Q: What surface does this nanobody cover on its target, a DUF4265 domain-containing protein from Archangiaceae?

Target: MTGTSTAQHVKILFRLEQDEDGYPPVSAETLWAITMDENLYKLDNIPFFATGIAVEDVVRAELEAGQLLYKEVVHPSGHSTFRVVVYNHDEVPEVRETFKQLGCLTEQSHLRGLIAIDVPPSVSWDELKRVLNTGREQDRWDYEEACLARS

Starting binder: QVQLVESGGGVVQPGRSLRLSCAASGFIGLPLDMGWYRQAPGKQRELVASINDISGYINYADSVKGRFTISRDNSKNTMYLQMNSLKPEDTAVYYCATRTYSFSTRETVLHWGQGTQVTVSS

Predicted starting complex, target first:
Amino acid sequence: MTGTSTAQHVKILFRLEQDEDGYPPVSAETLWAITMDENLYKLDNIPFFATGIAVEDVVRAELEAGQLLYKEVVHPSGHSTFRVVVYNHDEVPEVRETFKQLGCLTEQSHLRGLIAIDVPPSVSWDELKRVLNTGREQDRWDYEEACLARS
Amino acid sequence: QVQLVESGGGVVQPGRSLRLSCAASGFIGLPLDMGWYRQAPGKQRELVASINDISGYINYADSVKGRFTISRDNSKNTMYLQMNSLKPEDTAVYYCATRTYSFSTRETVLHWGQGTQVTVSS
Repeated sequence: MTGTSTAQHVKILFRLEQDEDGYPPVSAETLWAITMDENLYKLDNIPFFATGIAVEDVVRAELEAGQLLYKEVVHPSGHSTFRVVVYNHDEVPEVRETFKQLGCLTEQSHLRGLIAIDVPPSVSWDELKRVLNTGREQDRWDYEEACLARS
Repeated sequence: QVQLVESGGGVVQPGRSLRLSCAASGFIGLPLDMGWYRQAPGKQRELVASINDISGYINYADSVKGRFTISRDNSKNTMYLQMNSLKPEDTAVYYCATRTYSFSTRETVLHWGQGTQVTVSS
């Protein structure tokens, strides 16, 4: 190759199983990923609804009808994924900053109050859980554990 | 806990307009949608209009399309129903409702207001 080689960003489709009440409220979610090898991709953004996956996981995906369809995690990254619904939506910027100061990354959805949180392995688990549980006990938010790298 | 407070109901003549408001307060799980329902005497409660929180898509019952407009002011946690060209068959108790998901219980919960009476009569 004569030019600068850069990793290609692609979209991977994650099919979601909805329950009888229609949750999660979408049947599919796409995530950005970086091509690693044939059919192997490293996830590059935080899932809002898909479970069991985290940022920087290497996943296998296969082309189906013009879209890359997620199949399985091949190499877990050690990151965890949490979701927080902030009850007072005006507090979302403050809440995002709180998790950023713990060492997490966050993404905000257009679903009001919903934040997806990426937790790198370097983040103190005890501090993260104290913050999460304190906010729930104070009725500031609820949270779910979408992917746990630690138990 | 979650409170939904409707206002703006009343008695009006056919062809007139009313605007309903629904102020939300308290704790809510993940909002999935919000809407207006109505129940006339002896009938089942029916959807009038809704806003999907994910897509912003607005749905109207066929009987009110072109006459009613739902809107929301996110800064005030308040939803509105503008009801134009009112007819006697619009007479009902109007309820604000929101559907939310609880991460803790993994359940969808439907929350109702107390309702506000709308009466269309000459």

A: It covers a patch of strands and loops, where the target's Tyr23, Pro25, Val85, Leu111 and Leu114 offer nonpolar surface and its Asp21, Arg112 and Asp142 add charge. All three binding loops, CDR1 to CDR3, take part, along with some framework. Every structure and outcome here is computed, not measured. Each variant is compared with the template, the best design so far.

Q: Judge the variant with glycine 29 to valine and leucine 30 to isoleucine, in CDR1. The glycine grazes target Val85 and Tyr87, while the leucine rests against Tyr23, Val85, Leu111 and Leu114. Does binding drop?

A: Yes, predicted binding drops sharply, and no reliable pose emerges. Both replacements branch near the backbone and may fit poorly, though neither can be blamed alone.

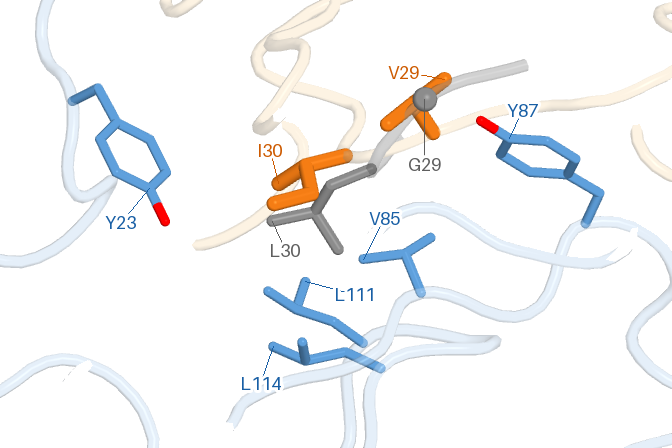
Glycine 29 to valine and leucine 30 to isoleucine (old gray, new orange), with target Tyr23, Val85, Tyr87, Leu111 and Leu114 in blue. Throughout, dashed lines are the polar contacts of just the one model drawn; the text follows the consensus of the predictions, so the two can differ.

Q: Is binding lost with isoleucine 28 to leucine and glycine 29 to methionine? Both originals skim target Tyr87.

A: Yes, predicted binding declines. Leu28 gains packing and a backbone hydrogen bond with Tyr87, while Met29 adds little. These contacts don't explain the decline; losing glycine's flexibility might.

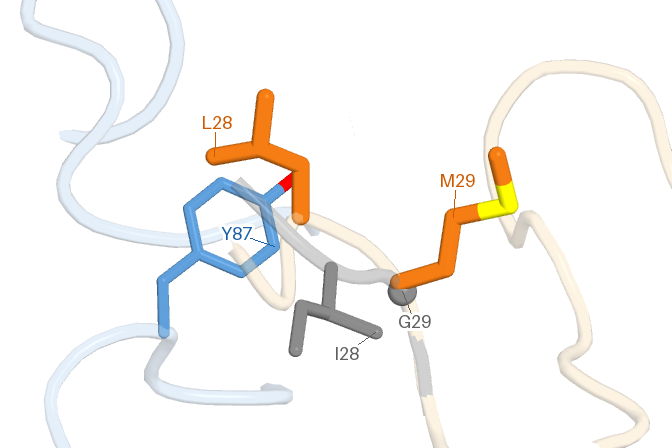
Isoleucine 28 to leucine and glycine 29 to methionine, beside target Tyr87.

Q: Does isoleucine 28 to lysine, at that same light contact, disrupt association?

A: No, modelled association is promoted, and this variant becomes the template. Lys28 lies against target Tyr87 and forms a salt bridge with Asp139. Its hydrocarbon stem probably suits the ring while its positive tip reaches the acid.

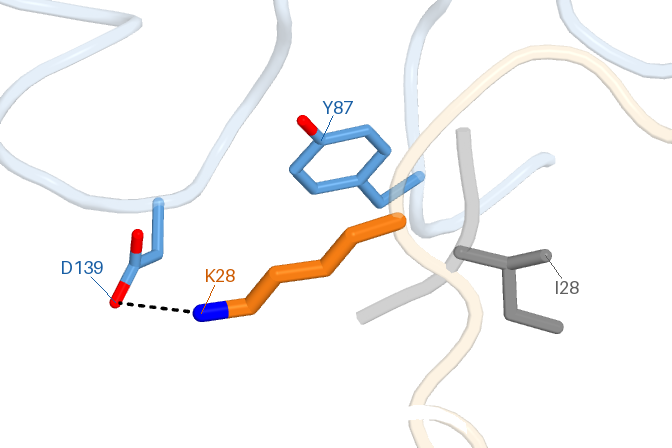
Isoleucine 28 to lysine, with target Tyr87 and Asp139.

Q: In CDR3, Tyr101 leans on target Tyr23, and Leu110 has no lasting contact. What's the effect of tyrosine 101 to arginine with leucine 110 to glutamate?

A: Neutral, by prediction, so the template stays. Arg101 keeps the Tyr23 contact and pairs with target Asp19 and Asp21. Exposed salt bridges may barely repay the cost of displacing water.

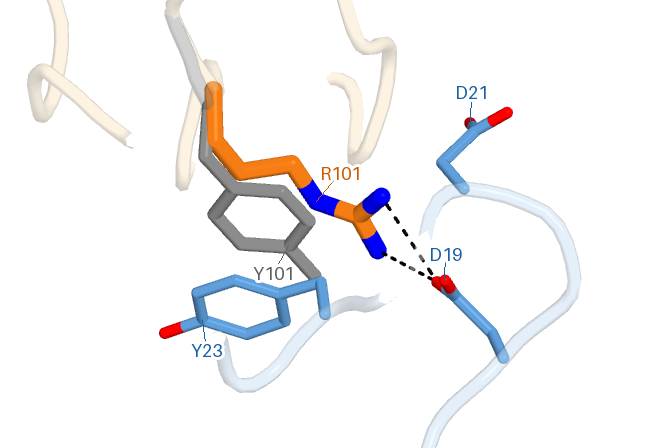
Tyrosine 101 to arginine, with target Asp19, Asp21 and Tyr23.

Q: In CDR2, Asp53 pairs with target Arg112, and Ile54 touches target Pro25, Val26 and Leu111. Judge aspartate 53 to glycine with isoleucine 54 to aspartate: does binding drop?

A: No, predicted binding holds steady, and neither swap is kept. The salt bridge disappears and Asp54 retains only Leu111, suggesting that this edge is forgiving.

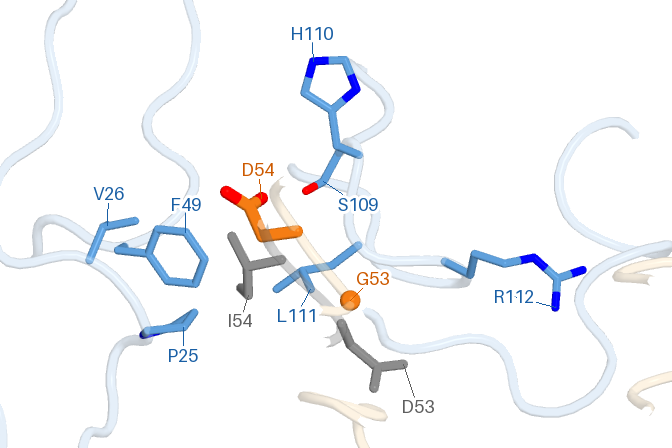
Aspartate 53 to glycine and isoleucine 54 to aspartate, near target Pro25, Val26, Leu111 and Arg112.

Q: Is binding lost with isoleucine 54 to phenylalanine, on that same nonpolar patch?

A: No, it's predicted to be preserved, leaving the template unchanged. The ring adds target Phe49 and His110, but binder Leu32 and Asn77 lose contacts, perhaps cancelling the gain.

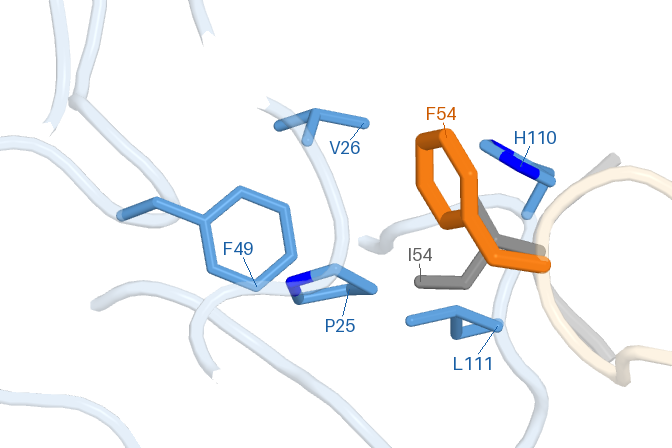
Isoleucine 54 to phenylalanine, with target Pro25, Val26, Phe49, His110 and Leu111.

Q: CDR3's Phe103 nestles among target Arg83, Val84, Val85, Leu114, Asp142, Tyr143 and Glu144, with a backbone hydrogen bond to Asp142. Does phenylalanine 103 to lysine disrupt association?

A: Yes, modelled association is severely disrupted, and the binder has no convincing placement. A flexible, charged chain probably cannot replace a broad ring against these strands.

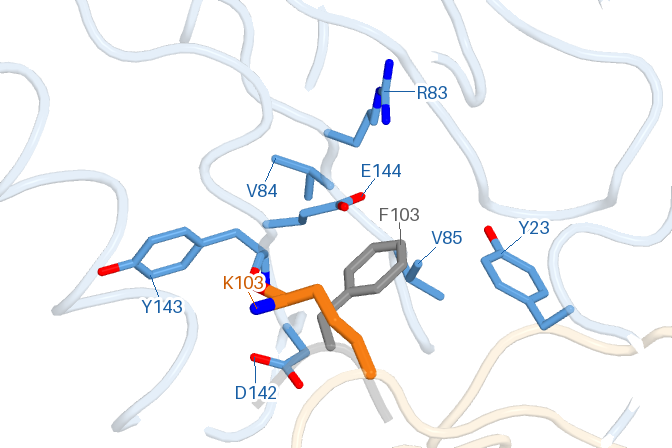
Phenylalanine 103 to lysine, near target Arg83, Val85, Asp142 and Glu144.

Q: What's the effect of leucine 30 to tyrosine with phenylalanine 103 to valine? Both originals press on target Val85 and Leu114.

A: Strongly negative in the prediction, with no trustworthy pose. Tyrosine may crowd one spot while valine underfills the other, but their effects aren't separated.

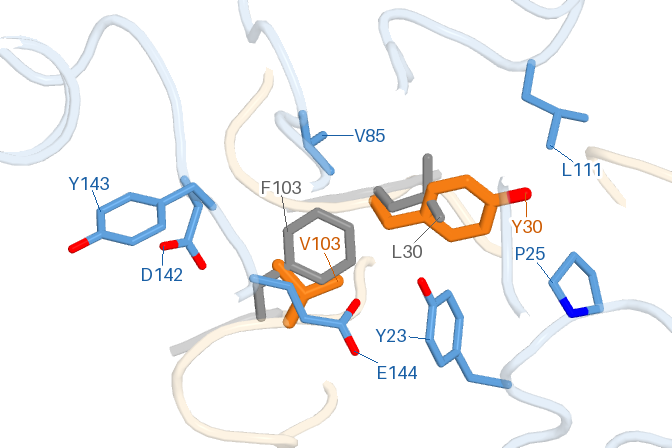
Leucine 30 to tyrosine and phenylalanine 103 to valine, near target Tyr23, Val85, Leu111 and Asp142.

Q: Judge isoleucine 54 to tyrosine with threonine 100 to valine. The isoleucine meets target Pro25, Val26 and Leu111; the CDR3 threonine has no regular partner. Does binding drop?

A: No, computed binding holds steady, as does the template. Tyr54 adds target Phe49 and His110, with a backbone hydrogen bond to the latter, while Val100 stays uninvolved. Binder Leu30 loses target Val85, possibly offsetting the additions.

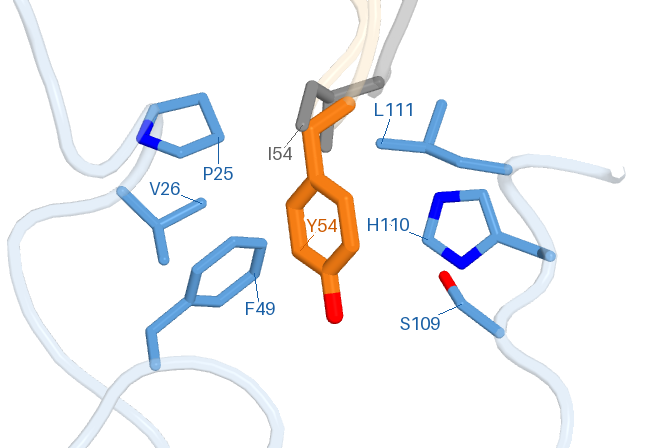
Isoleucine 54 to tyrosine, with target Pro25, Phe49, His110 and Leu111.

Q: Is binding lost with phenylalanine 27 to methionine? This CDR1 ring only brushes target Tyr87.

A: No, it's expected to be preserved, though the swap isn't adopted. Met27 touches just as lightly. Binder Asp53 and Asn77 lose their bonds to target Arg112, suggesting those are dispensable.

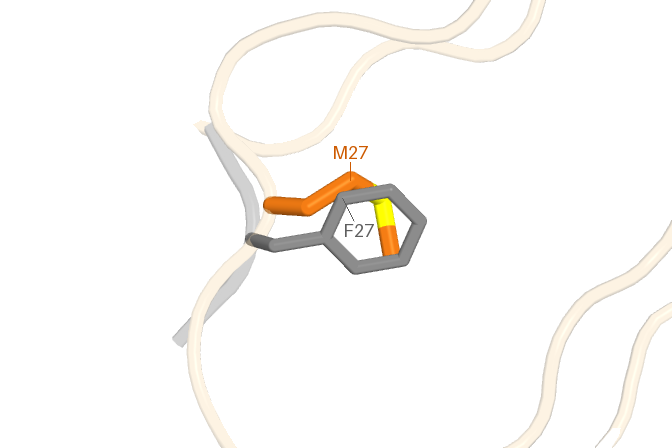
Phenylalanine 27 to methionine, with no target residue near enough to draw.

Q: Lys28 engages target Tyr87 and Asp139, and CDR3's Ser104 hydrogen-bonds to target Asp142 through backbone and side chain. Does lysine 28 to tryptophan with serine 104 to tyrosine disrupt association?

A: Yes, predicted association suffers greatly. Trp28 keeps Tyr87 but loses the salt bridge. Tyr104 reaches target Arg136 but keeps only the backbone bond to Asp142. Either polar loss could matter, as could the contacts shed by binder Leu30, Leu32 and Arg99.

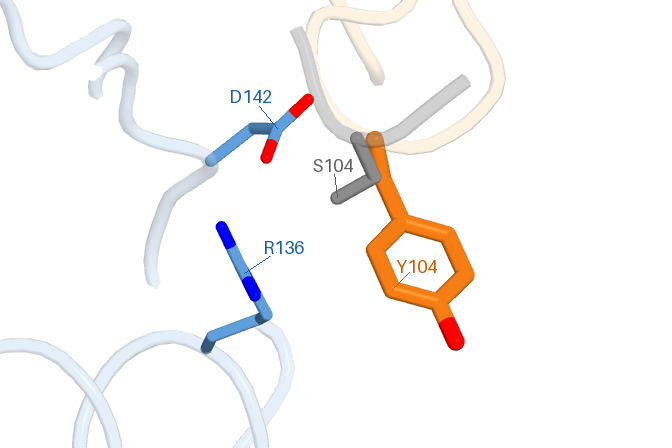
Serine 104 to tyrosine, with target Arg136 and Asp142.

Q: What's the effect of leucine 30 to phenylalanine with serine 104 to glutamine? The leucine sits in the target's nonpolar patch, and the serine holds its Asp142.

A: Negative, as modelled. Phe30 gains target Pro25 and Phe49 but leaves Leu111, and Gln104 trades both Asp142 bonds for contact with Arg136. Binder Phe103 also loses target Arg83 and Leu114, so the larger residues may unsettle its fit.

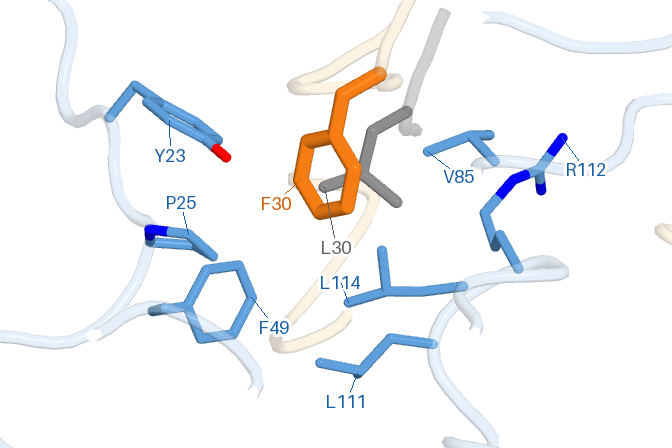
Leucine 30 to phenylalanine, with target Tyr23, Pro25, Phe49, Val85 and Leu114.

Q: Judge phenylalanine 103 to glutamate, replacing the ring that lies across the target's strands. Does binding drop?

A: Yes, predicted binding drops steeply, without a dependable pose. Burying a negative charge beside target Asp142 and Glu144 is probably costly, on top of losing the ring.

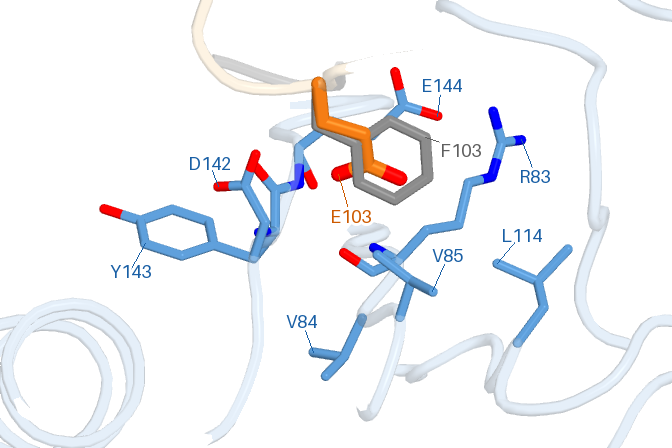
Phenylalanine 103 to glutamate, overlaid on the template's pose, with target Arg83, Val85, Asp142 and Glu144.

Q: Is binding lost with isoleucine 54 to tyrosine and phenylalanine 103 to asparagine? The originals touch the target's loops and strands, respectively.

A: Yes, computed binding declines heavily. Tyr54 spreads over its patch, but Asn103 retains only target Glu144. Since Tyr54 is tolerated in an earlier variant, losing Phe103 is the likelier cause.

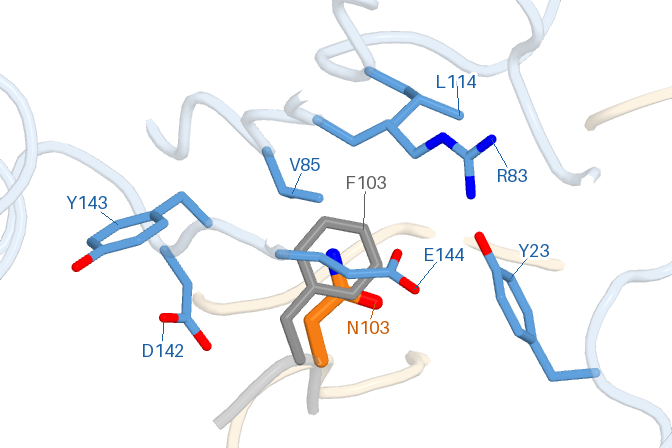
Phenylalanine 103 to asparagine, with target Arg83, Val85, Leu114 and Glu144.

Q: Does isoleucine 54 to leucine with tyrosine 101 to arginine disrupt association? The isoleucine contacts target Pro25, Val26 and Leu111, and the tyrosine contacts Tyr23.

A: No, predicted association is promoted, and both swaps join Lys28 in the template. Leu54 settles against target Phe49 and Leu111, while Arg101 keeps Tyr23 and pairs with Asp19. Nonpolar fit and charge matching may both help, but neither swap is tested alone.

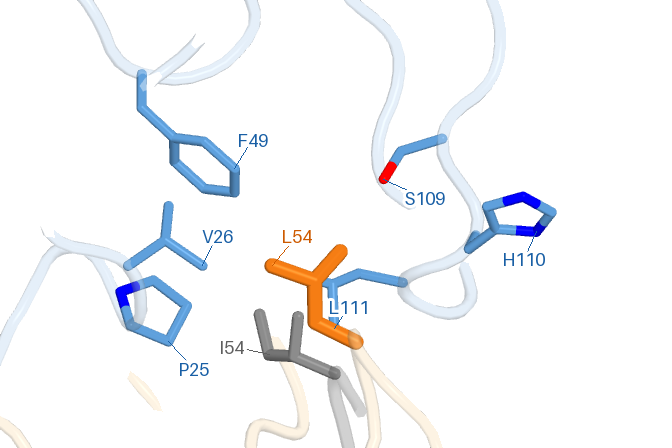
Isoleucine 54 to leucine, with target Pro25, Val26, Phe49 and Leu111.

Q: What's the effect of proline 31 to valine in CDR1 with glutamate 107 to arginine in CDR3? The proline grazes target Leu111 and Arg112, and the glutamate grazes Asp21.

A: Positive, by prediction, and both enter the template. Val31 remains a light contact, while Arg107 forms a salt bridge with Asp21, although binder Arg99 loses its bond to that residue's backbone. Reversing the charge beside an acidic loop is a plausible reason, but valine may contribute.

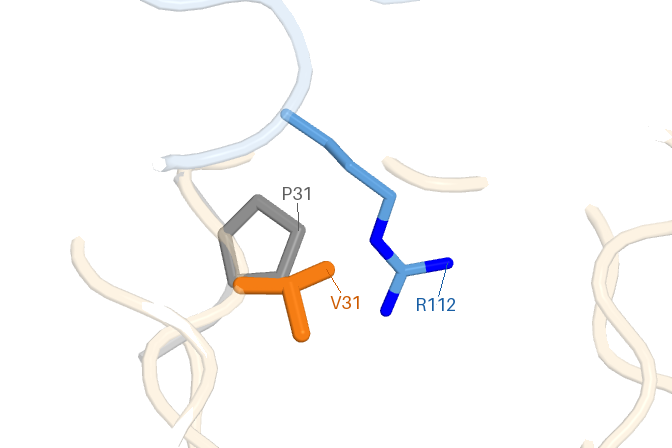
Proline 31 to valine, beside target Arg112.

Q: Judge aspartate 53 to phenylalanine with serine 104 to tyrosine. The originals bond to target Arg112 and Asp142, respectively. Does binding drop?

A: Yes, modelled binding drops. Phe53 loses the salt bridge and only skims target His110 and Leu111, while Tyr104 lacks serine's side-chain bond. Losing Asp53 is tolerated earlier, so suspicion leans toward position 104.

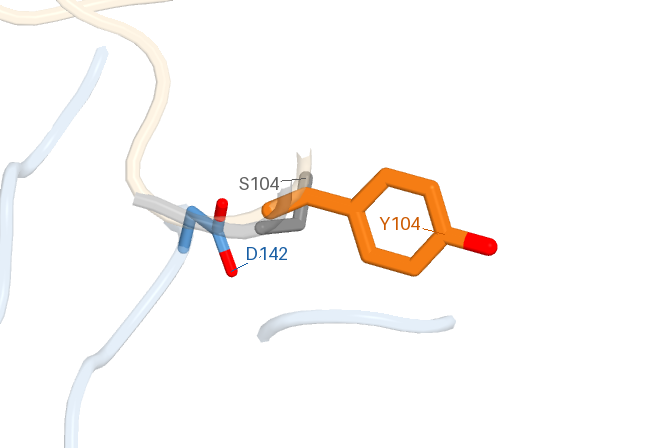
Serine 104 to tyrosine, beside target Asp142.

Q: Is binding lost with tyrosine 57 to serine and arginine 101 to tyrosine? The CDR2 tyrosine has no stable contact, and the arginine engages target Asp19 and Tyr23.

A: No, predicted binding is preserved, and the template stands. Tyr101 keeps Tyr23 without the salt bridge, which suggests that bridge contributes little here.

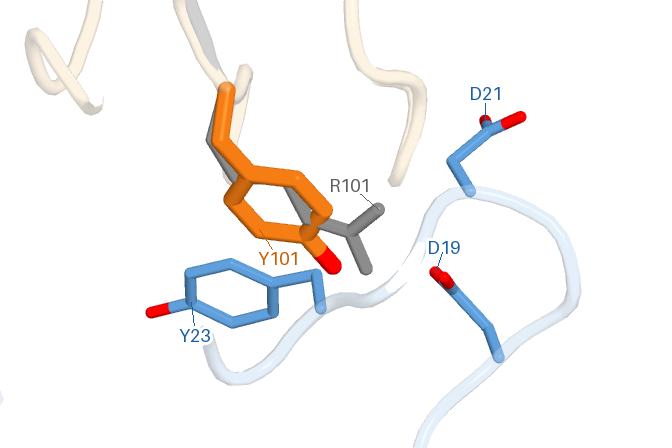
Arginine 101 to tyrosine, with target Asp19, Asp21 and Tyr23.

Q: Which design comes out best overall?

A: The current template: QVQLVESGGGVVQPGRSLRLSCAASGFKGLVLDMGWYRQAPGKQRELVASINDLSGYINYADSVKGRFTISRDNSKNTMYLQMNSLKPEDTAVYYCATRTRSFSTRRTVLHWGQGTQVTVSS

It carries isoleucine 28 to lysine, proline 31 to valine, isoleucine 54 to leucine, tyrosine 101 to arginine and glutamate 107 to arginine. Its predicted binding is far better than the starting design's, and its interface is confidently modelled.

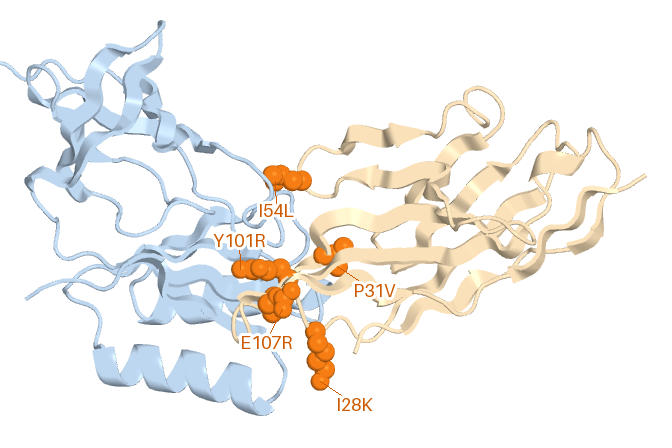
The whole final complex, target pale blue and binder pale orange, with side chains changed from the start as orange spheres.

Q: What does this target want from a binder?

A: The predictions favor an aromatic anchor, Phe103, on the strands around target Val85 and Leu114, with binder Leu30 filling the adjoining nonpolar patch. They also favor keeping the binder's small Gly29 and Ser104, the latter bonded to target Asp142. The evidence for positions 29, 30 and 104 comes only from paired swaps.

Around that core, they favor positive side chains facing the target's acids: most clearly Lys28 by Asp139, and probably Arg107 by Asp21. Binder position 101 accepts arginine or tyrosine against target Tyr23. Position 54 tolerates varied chemistry, with leucine in the best design.

They disfavor charged or small replacements for Phe103, and extra bulk at binder positions 29, 30 and 104. Touching more of the target is not enough by itself, as the rings at position 54 show.